# Fitting a two-helix minibinder to a decarboxylase proenzyme

A tryptophan on a helix near the end of the target chain marks one side of this site, which extends across strands bearing hydrophobic side chains and histidines. The target is S-adenosylmethionine decarboxylase proenzyme from a marine sediment metagenome, possibly just one domain of it.

Target sequence: MAILIIGGKARRNKEVLHDHDVLREWMPELCRLIGMKPVGDVHIQPYGHWEGGAPSAVQFVEESAILIHTYPERDYIEFVLHSCKAIPGEGPEGGPVTDAIVAQLALDVRERHYLGSFNWRTLSQ

Starting 64-residue binder: MNKEEQLQKYAQEYLKLYHELSRAIFQAKLSTDDDSKKYYQKKIEKISKKMHEVIIKYKKAVKS

Folding the sequences together gives this model.
Amino acid sequence: MAILIIGGKARRNKEVLHDHDVLREWMPELCRLIGMKPVGDVHIQPYGHWEGGAPSAVQFVEESAILIHTYPERDYIEFVLHSCKAIPGEGPEGGPVTDAIVAQLALDVRERHYLGSFNWRTLSQ
Amino acid sequence: MNKEEQLQKYAQEYLKLYHELSRAIFQAKLSTDDDSKKYYQKKIEKISKKMHEVIIKYKKAVKS
């Protein structure tokens, strides 16, 4: 099990930070770009004082979840991938999921946390 | 509760657990002694297990 958390300032495609319909369309596309199949719909909880509420969103995938939480007034996005498996090629210094998010938003990464190697139980049994 | 309401409930639970996880990660980073680091690391693992359970429940509810 692994958790990837990325925080940074978006320099393009900033509509995803505040437009709920654009975000709802973007999250499944993001899943395809990182090789994950969406399950169910995008769920968005508006929050804060931004016009219409800033989005706090989750898209579940087969064995994982993707969460996006934004601060549009700061051009800031938090991206979270909570995977039930190791994230292929992803590690403490980066990887293909990080690269995809950076490319999508021209992201100026300010925080990155990789919490890998969880094992809740033996899966071979 | 209908299927859509159940899915929204799981998604809201997941978001709440993420806020708890984010706080625990932040506290682990601030910790300077081994006992505090171990405490928050165990807390992170506990919250992550709950989040994993929500992922499983959501997937099952989508297929029901």

All structures and outcomes here are computed rather than measured, with binding predicted from how a model scores the interface. Each step applies several swaps to the incumbent, the best binder so far, so its outcome belongs to the whole group.

## Step 1

What happens on changing glutamine 8 to threonine, leucine 15 to lysine and tyrosine 58 to leucine?

Prediction: The variant underperforms badly in silico, with no reliable pose. Binder Leu15 originally rests against target Ser56, Val58 and Leu67, where a charge is probably unwelcome. Leucine also cannot make binder Tyr58's hydrogen bonds to target His43 and the Asp41 backbone.

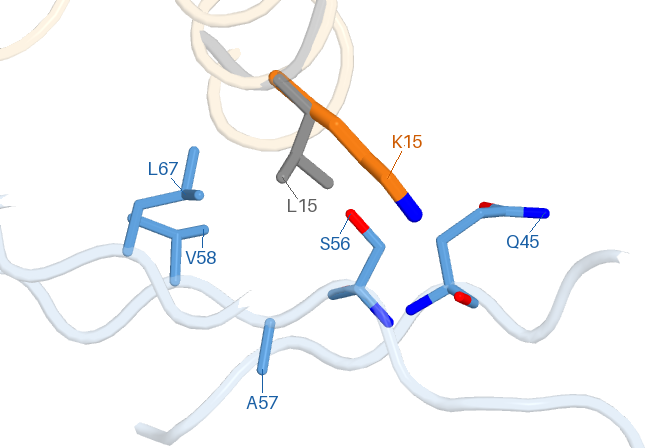
Leucine 15 to lysine, overlaid on the earlier pose, with the old side chain gray, the new one orange and target residues, including Ser56, Val58 and Leu67, blue. The close-ups each come from a single predicted structure, whose polar contacts are dashed; the text follows the consensus of the predictions, so the two can differ.

## Step 2

How about alanine 11 to methionine, lysine 29 to glycine and valine 62 to isoleucine?

Prediction: This design is predicted to bind far worse, and its placement is uncertain. Binder Ala11 sits against target His43, perhaps leaving no room for methionine. Glycine removes the side chain that meets target His113 and may loosen the first helix.

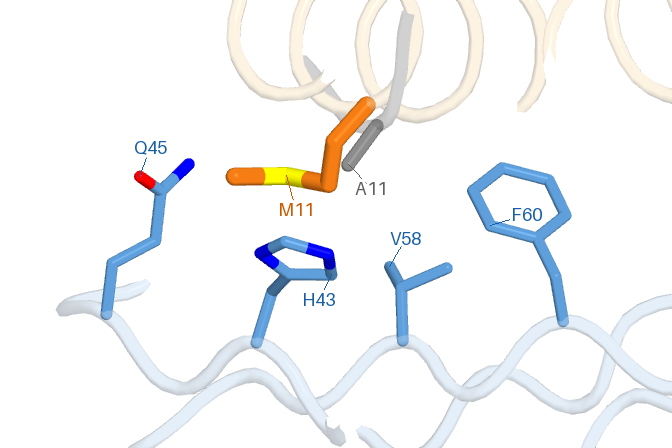
Alanine 11 to methionine, near target His43, Val58 and Phe60.

## Step 3

What follows from isoleucine 25 to leucine, glutamate 45 to lysine and lysine 59 to arginine?

Prediction: It comes out about level, so the incumbent stays. Binder position 25 leaves target Leu115, and position 45 keeps target Phe118 but loses Trp120. New salt bridges may compensate: binder Arg59 switches from target Glu62 to Glu63, while binder Lys63 and Lys29 pair with target Glu62 and Glu111.

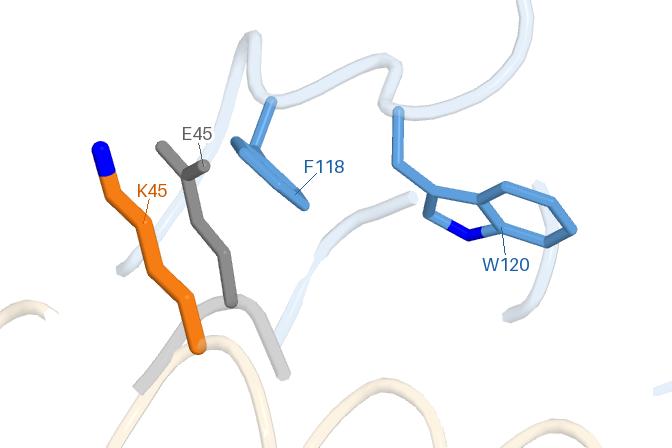
Glutamate 45 to lysine, beside target Phe118 and Trp120.

## Step 4

What of glutamate 45 to methionine, histidine 52 to tryptophan and tyrosine 58 to methionine?

Prediction: The predicted effect is strongly negative, and no dependable complex emerges. Tryptophan may be too bulky where binder His52 meets target Met1 and Cys84, and binder Met58 lacks the ring and hydroxyl that engage target His43.

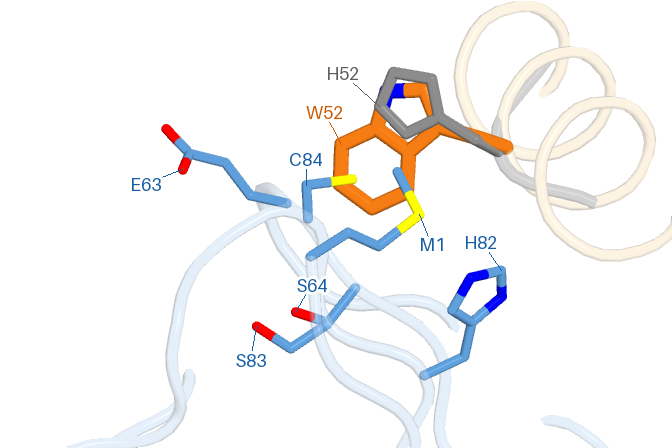
Histidine 52 to tryptophan, overlaid on the earlier pose near target Met1, His82 and Cys84.

## Step 5

How do alanine 11 to valine, lysine 49 to proline and valine 62 to phenylalanine fare?

Prediction: They come out behind. Binder Val11 keeps target His43, and binder Phe62 covers target Val39 and Gly40. Proline, however, trades target Trp120 for Leu123 and probably strains the second helix. Binder Tyr14 also loses its hydrogen bond to target His82.

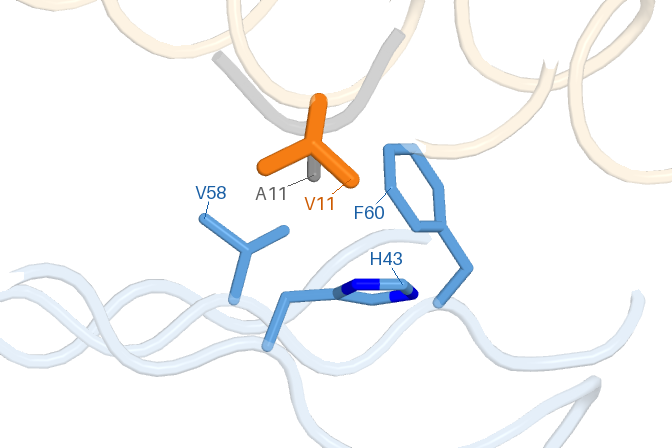
Alanine 11 to valine, with target His43, Val58 and Phe60.

## Step 6

What comes of leucine 15 to isoleucine, lysine 49 to phenylalanine and lysine 59 to leucine?

Prediction: The design is predicted to bind better and becomes the incumbent, carrying all three swaps forward. Binder Phe49 reaches target Leu123 and Ser124 as well as Trp120. Binder Leu59 exchanges the salt bridge to target Glu62 for contact with Val39, and binder Ile15 keeps target Ser56 and Val58 but not Leu67. Added hydrophobic burial plausibly outweighs the losses, which include binder Tyr58's bond to the target Asp41 backbone.

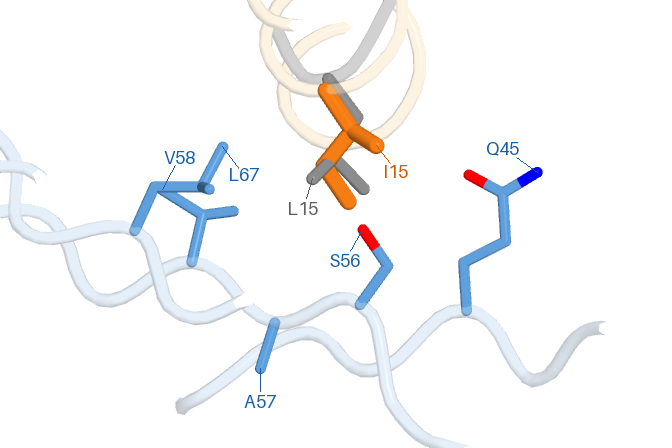
Leucine 15 to isoleucine, near target Ser56, Val58 and Leu67.

## Step 7

Where do tyrosine 14 to arginine, glutamate 45 to asparagine and valine 62 to leucine lead?

Prediction: The result is far inferior by the score. Binder Arg14 loses target Val58, Leu67 and the hydrogen bond to His82, suggesting that this largely nonpolar patch prefers a ring to a charge. Binder Asn45 only grazes target Phe118, although binder Leu62 adds target Gly40.

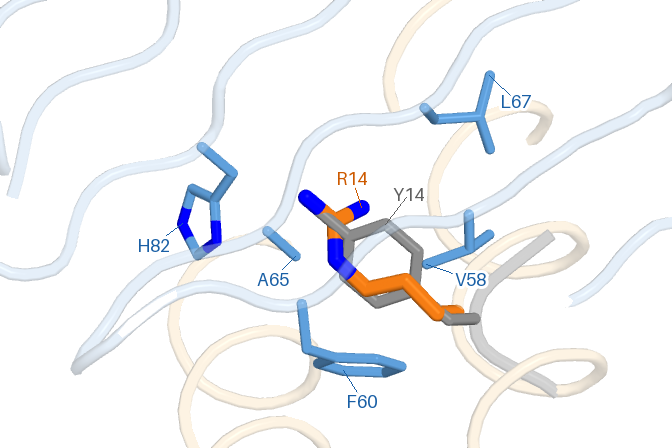
Tyrosine 14 to arginine, among target Val58, Phe60, Leu67 and His82.

## Step 8

What about isoleucine 25 to phenylalanine, isoleucine 55 to leucine and tyrosine 58 to phenylalanine?

Prediction: This set falls far behind in the prediction. Binder Phe58 still lies against target His43 and Phe60 but has no hydroxyl for the hydrogen bond. Binder Leu55 shifts from target Ala65 and His82 toward Glu63. These losses may outweigh binder Phe25's new contacts with target Ile3 and Ile5.

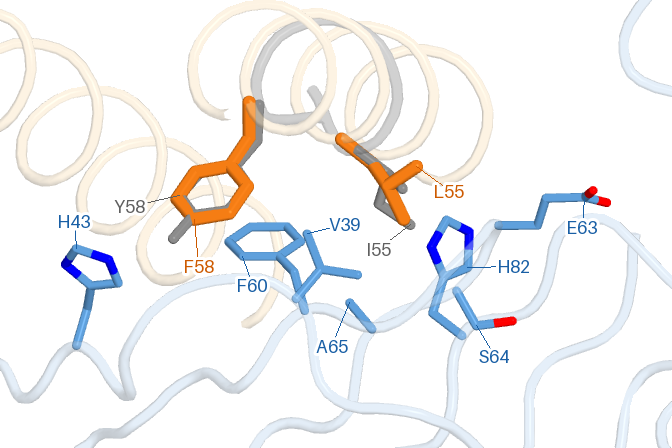
Isoleucine 55 to leucine and tyrosine 58 to phenylalanine, near target His43, Phe60 and Ser64.

## Step 9

What do leucine 21 to serine, tyrosine 58 to leucine and leucine 59 to phenylalanine do?

Prediction: Modelled binding is much worse, and the binder cannot be placed with confidence. The tyrosine that bonds to target His43 is gone, and phenylalanine may fit poorly beside target Val39. Binder Leu21 only brushes target Ile5, so serine might instead weaken the binder's own core.

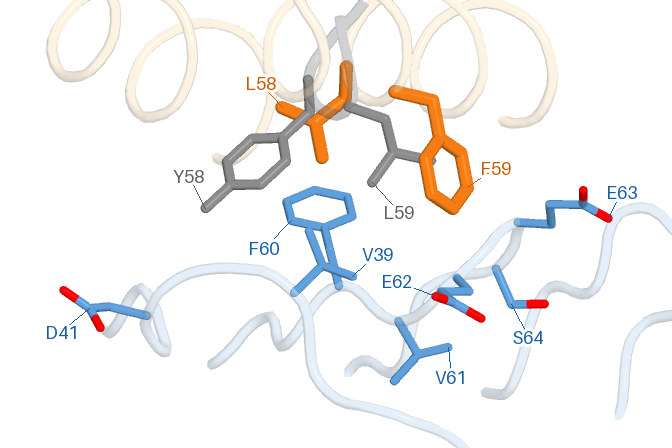
Leucine 59 to phenylalanine and tyrosine 58 to leucine, near target Val39, Phe60 and Glu62.

## Step 10

How does the binder take tyrosine 14 to tryptophan, isoleucine 44 to leucine and serine 48 to tyrosine?

Prediction: The predicted effect is roughly neutral, and nothing is kept. Binder Trp14 covers the same patch without the hydrogen bond to target His82. Binder Tyr48 gains packing and bonds to the backbone of target Ala2 and Ser83, but binder Phe49 loses target Trp120, which binder Leu44 merely skims. Gains and losses may cancel.

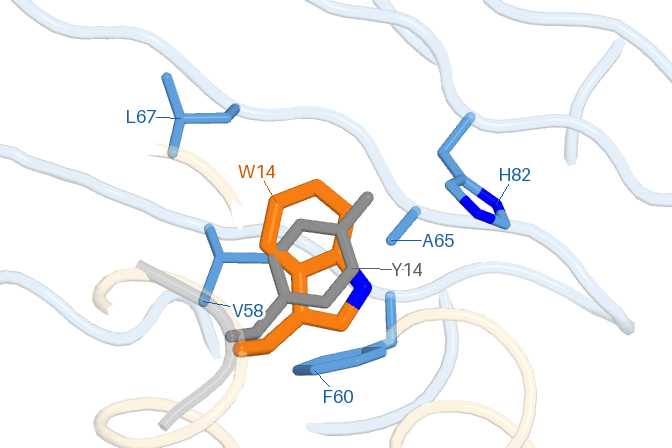
Tyrosine 14 to tryptophan, among target Val58, Phe60, Leu67 and His82.

## Step 11

What results from alanine 11 to lysine, phenylalanine 49 to tyrosine and leucine 59 to alanine?

Prediction: The variant greatly underperforms in silico, leaving no trustworthy pose. Lysine may crowd target His43, tyrosine brings a hydroxyl to the contact with target Trp120 and Leu123, and alanine is probably too short for target Val39.

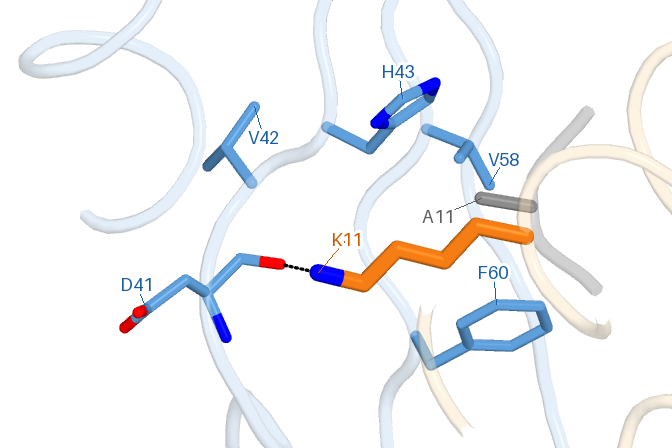
Alanine 11 to lysine, near target Asp41, His43 and Phe60.

## Step 12

And histidine 19 to phenylalanine, glutamine 27 to leucine and glutamate 45 to aspartate?

Prediction: They roughly tie by the score and are set aside. Binder position 19 still meets target His69, position 27 still has no consistent partner, and binder Asp45 keeps target Leu123 while losing Phe118.

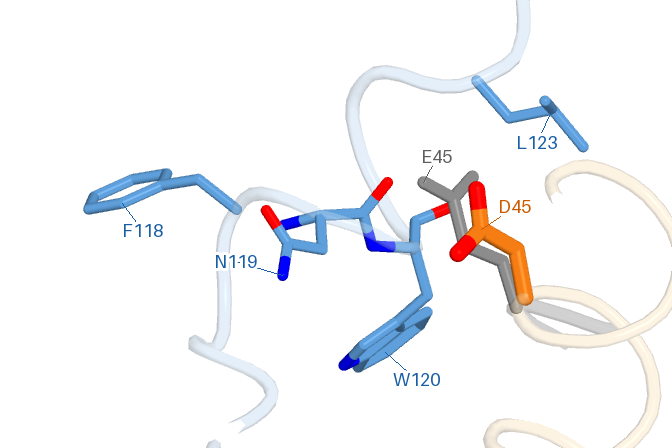
Glutamate 45 to aspartate, beside target Phe118, Asn119 and Leu123.

## Step 13

What is the effect of tyrosine 18 to methionine, phenylalanine 49 to glutamate and tyrosine 58 to phenylalanine?

Prediction: The predicted effect is sharply negative, with the complex left uncertain. In the incumbent, binder Tyr18 lies on target Leu67 and Val80 and hydrogen-bonds to Glu78. Both tyrosine swaps remove bonding hydroxyls, and glutamate probably suits the nonpolar surface of target Trp120 poorly.

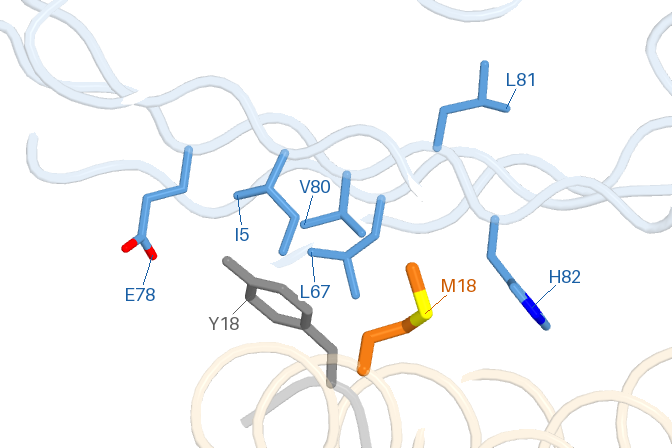
Tyrosine 18 to methionine, near target Leu67, Glu78 and Val80.

## Step 14

How do alanine 11 to methionine, glutamine 12 to glutamate and tyrosine 58 to tryptophan compare?

Prediction: They are far inferior by the score and yield no convincing pose. Binder Ala11 and Tyr58 both touch target His43, so enlarging them may overcrowd it. Binder Gln12 has only a faint contact with target Gln45 to lose.

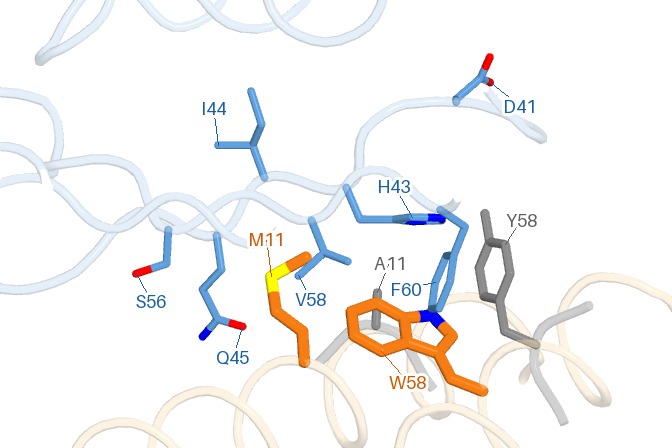
Alanine 11 to methionine and tyrosine 58 to tryptophan, around target His43 and Phe60.

## Step 15

What happens with glutamate 45 to aspartate, serine 48 to alanine and histidine 52 to glutamine?

Prediction: This design outperforms the incumbent in silico and replaces it. Binder Asp45 touches target Phe118 and gains a hydrogen bond to the Asn119 backbone. Binder Ala48, nonpolar and helix-friendly, meets target Met1 and Phe118, while binder Gln52 preserves contact with target Met1 and Cys84. The same aspartate makes no such bond in step 12, so any benefit from it may depend on its neighbors.

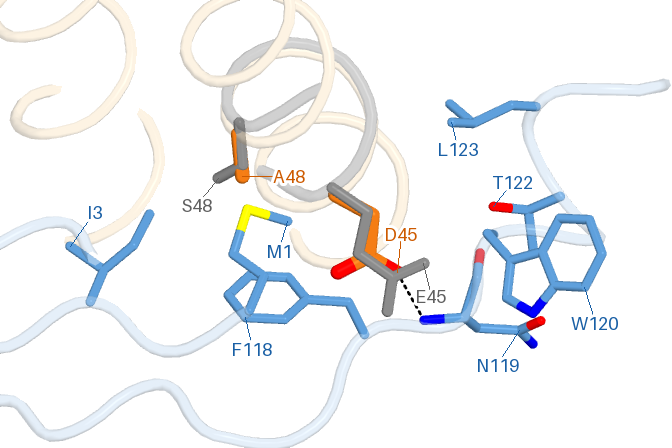
Serine 48 to alanine and glutamate 45 to aspartate, near target Met1, Phe118 and Asn119.

## Step 16

What of leucine 21 to lysine, methionine 51 to arginine and tyrosine 58 to tryptophan?

Prediction: The variant is predicted to bind far worse and has no reliable placement. Binder Leu21 and Met51 hardly reach the target, so charges there may disturb the binder's own packing. Tryptophan probably cannot copy tyrosine's fit against target His43 and Phe60.

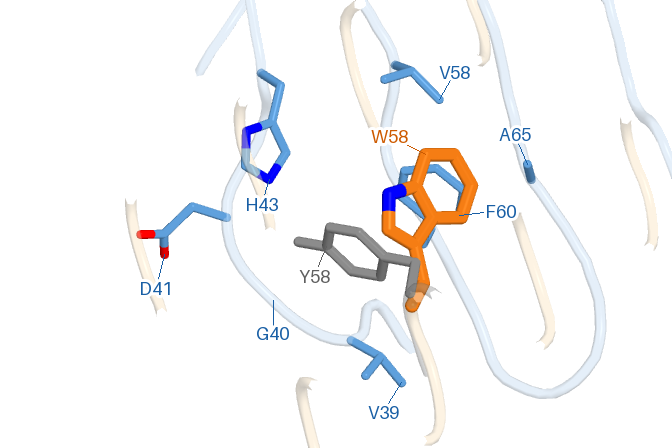
Tyrosine 58 to tryptophan, overlaid on the earlier pose near target Val39, His43 and Phe60.

## Step 17

What follows from leucine 7 to isoleucine, tyrosine 18 to serine and isoleucine 44 to leucine?

Prediction: The design comes out behind, and the incumbent stays. Binder Ser18 bonds to target His69 but loses Val80 and the bond to Glu78, probably for lack of reach. Binder Leu44 gains target Trp120, yet neighboring binder Asp45 loses target Phe118 and Asn119. Binder position 7 remains marginal.

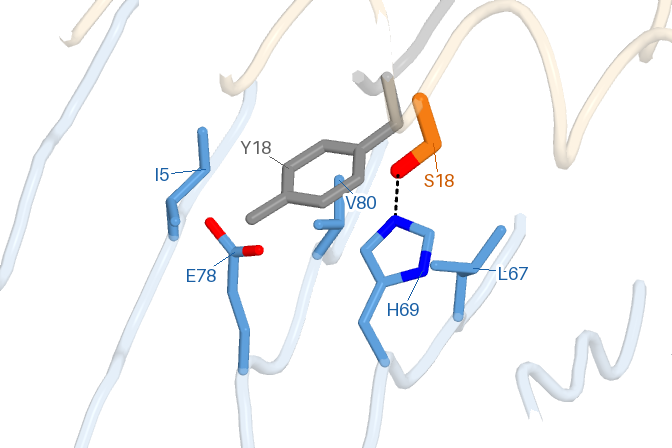
Tyrosine 18 to serine, near target Leu67, His69, Glu78 and Val80.

## What this target wants

The overall best design comes from step 15, includes the swaps of step 6 and is predicted to bind better than the start.

Final binder: MNKEEQLQKYAQEYIKLYHELSRAIFQAKLSTDDDSKKYYQKKIDKIAFKMQEVIIKYLKAVKS

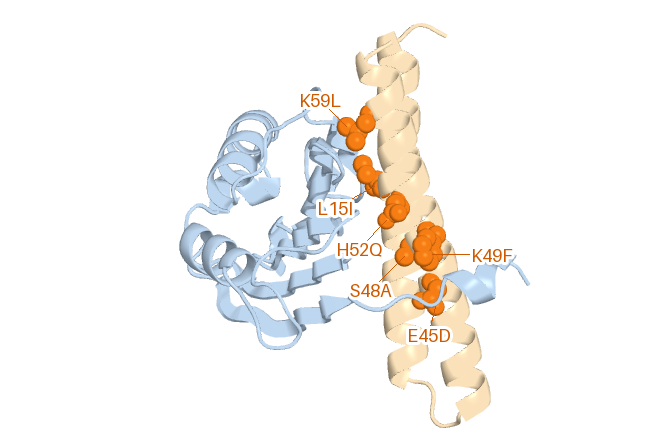
The final complex, with the target pale blue, the binder pale orange and side chains that differ from the start as orange spheres.

On the binder's first helix, the predictions favor a small residue at 11 beside target His43, an aromatic ring at 14 over target Val58, Phe60 and Leu67, an aliphatic side chain at 15, and tyrosine at 18 reaching target Glu78.

On the second helix, they favor Tyr58 against target His43 and Phe60. Every design replacing it falls far behind, though always with other swaps present. They also favor hydrophobic Phe49 at target Trp120, Ile55 at target Phe60 and Ala65, and Leu59 and Val62 at target Val39. Binder Asp45, Ala48 and Gln52 are favored as a group near target Phe118 and Met1.

The predictions argue against bulk at binder position 11, positive charge at 14 or 15, and proline or glycine within the helices, though each warning is inferred from grouped swaps.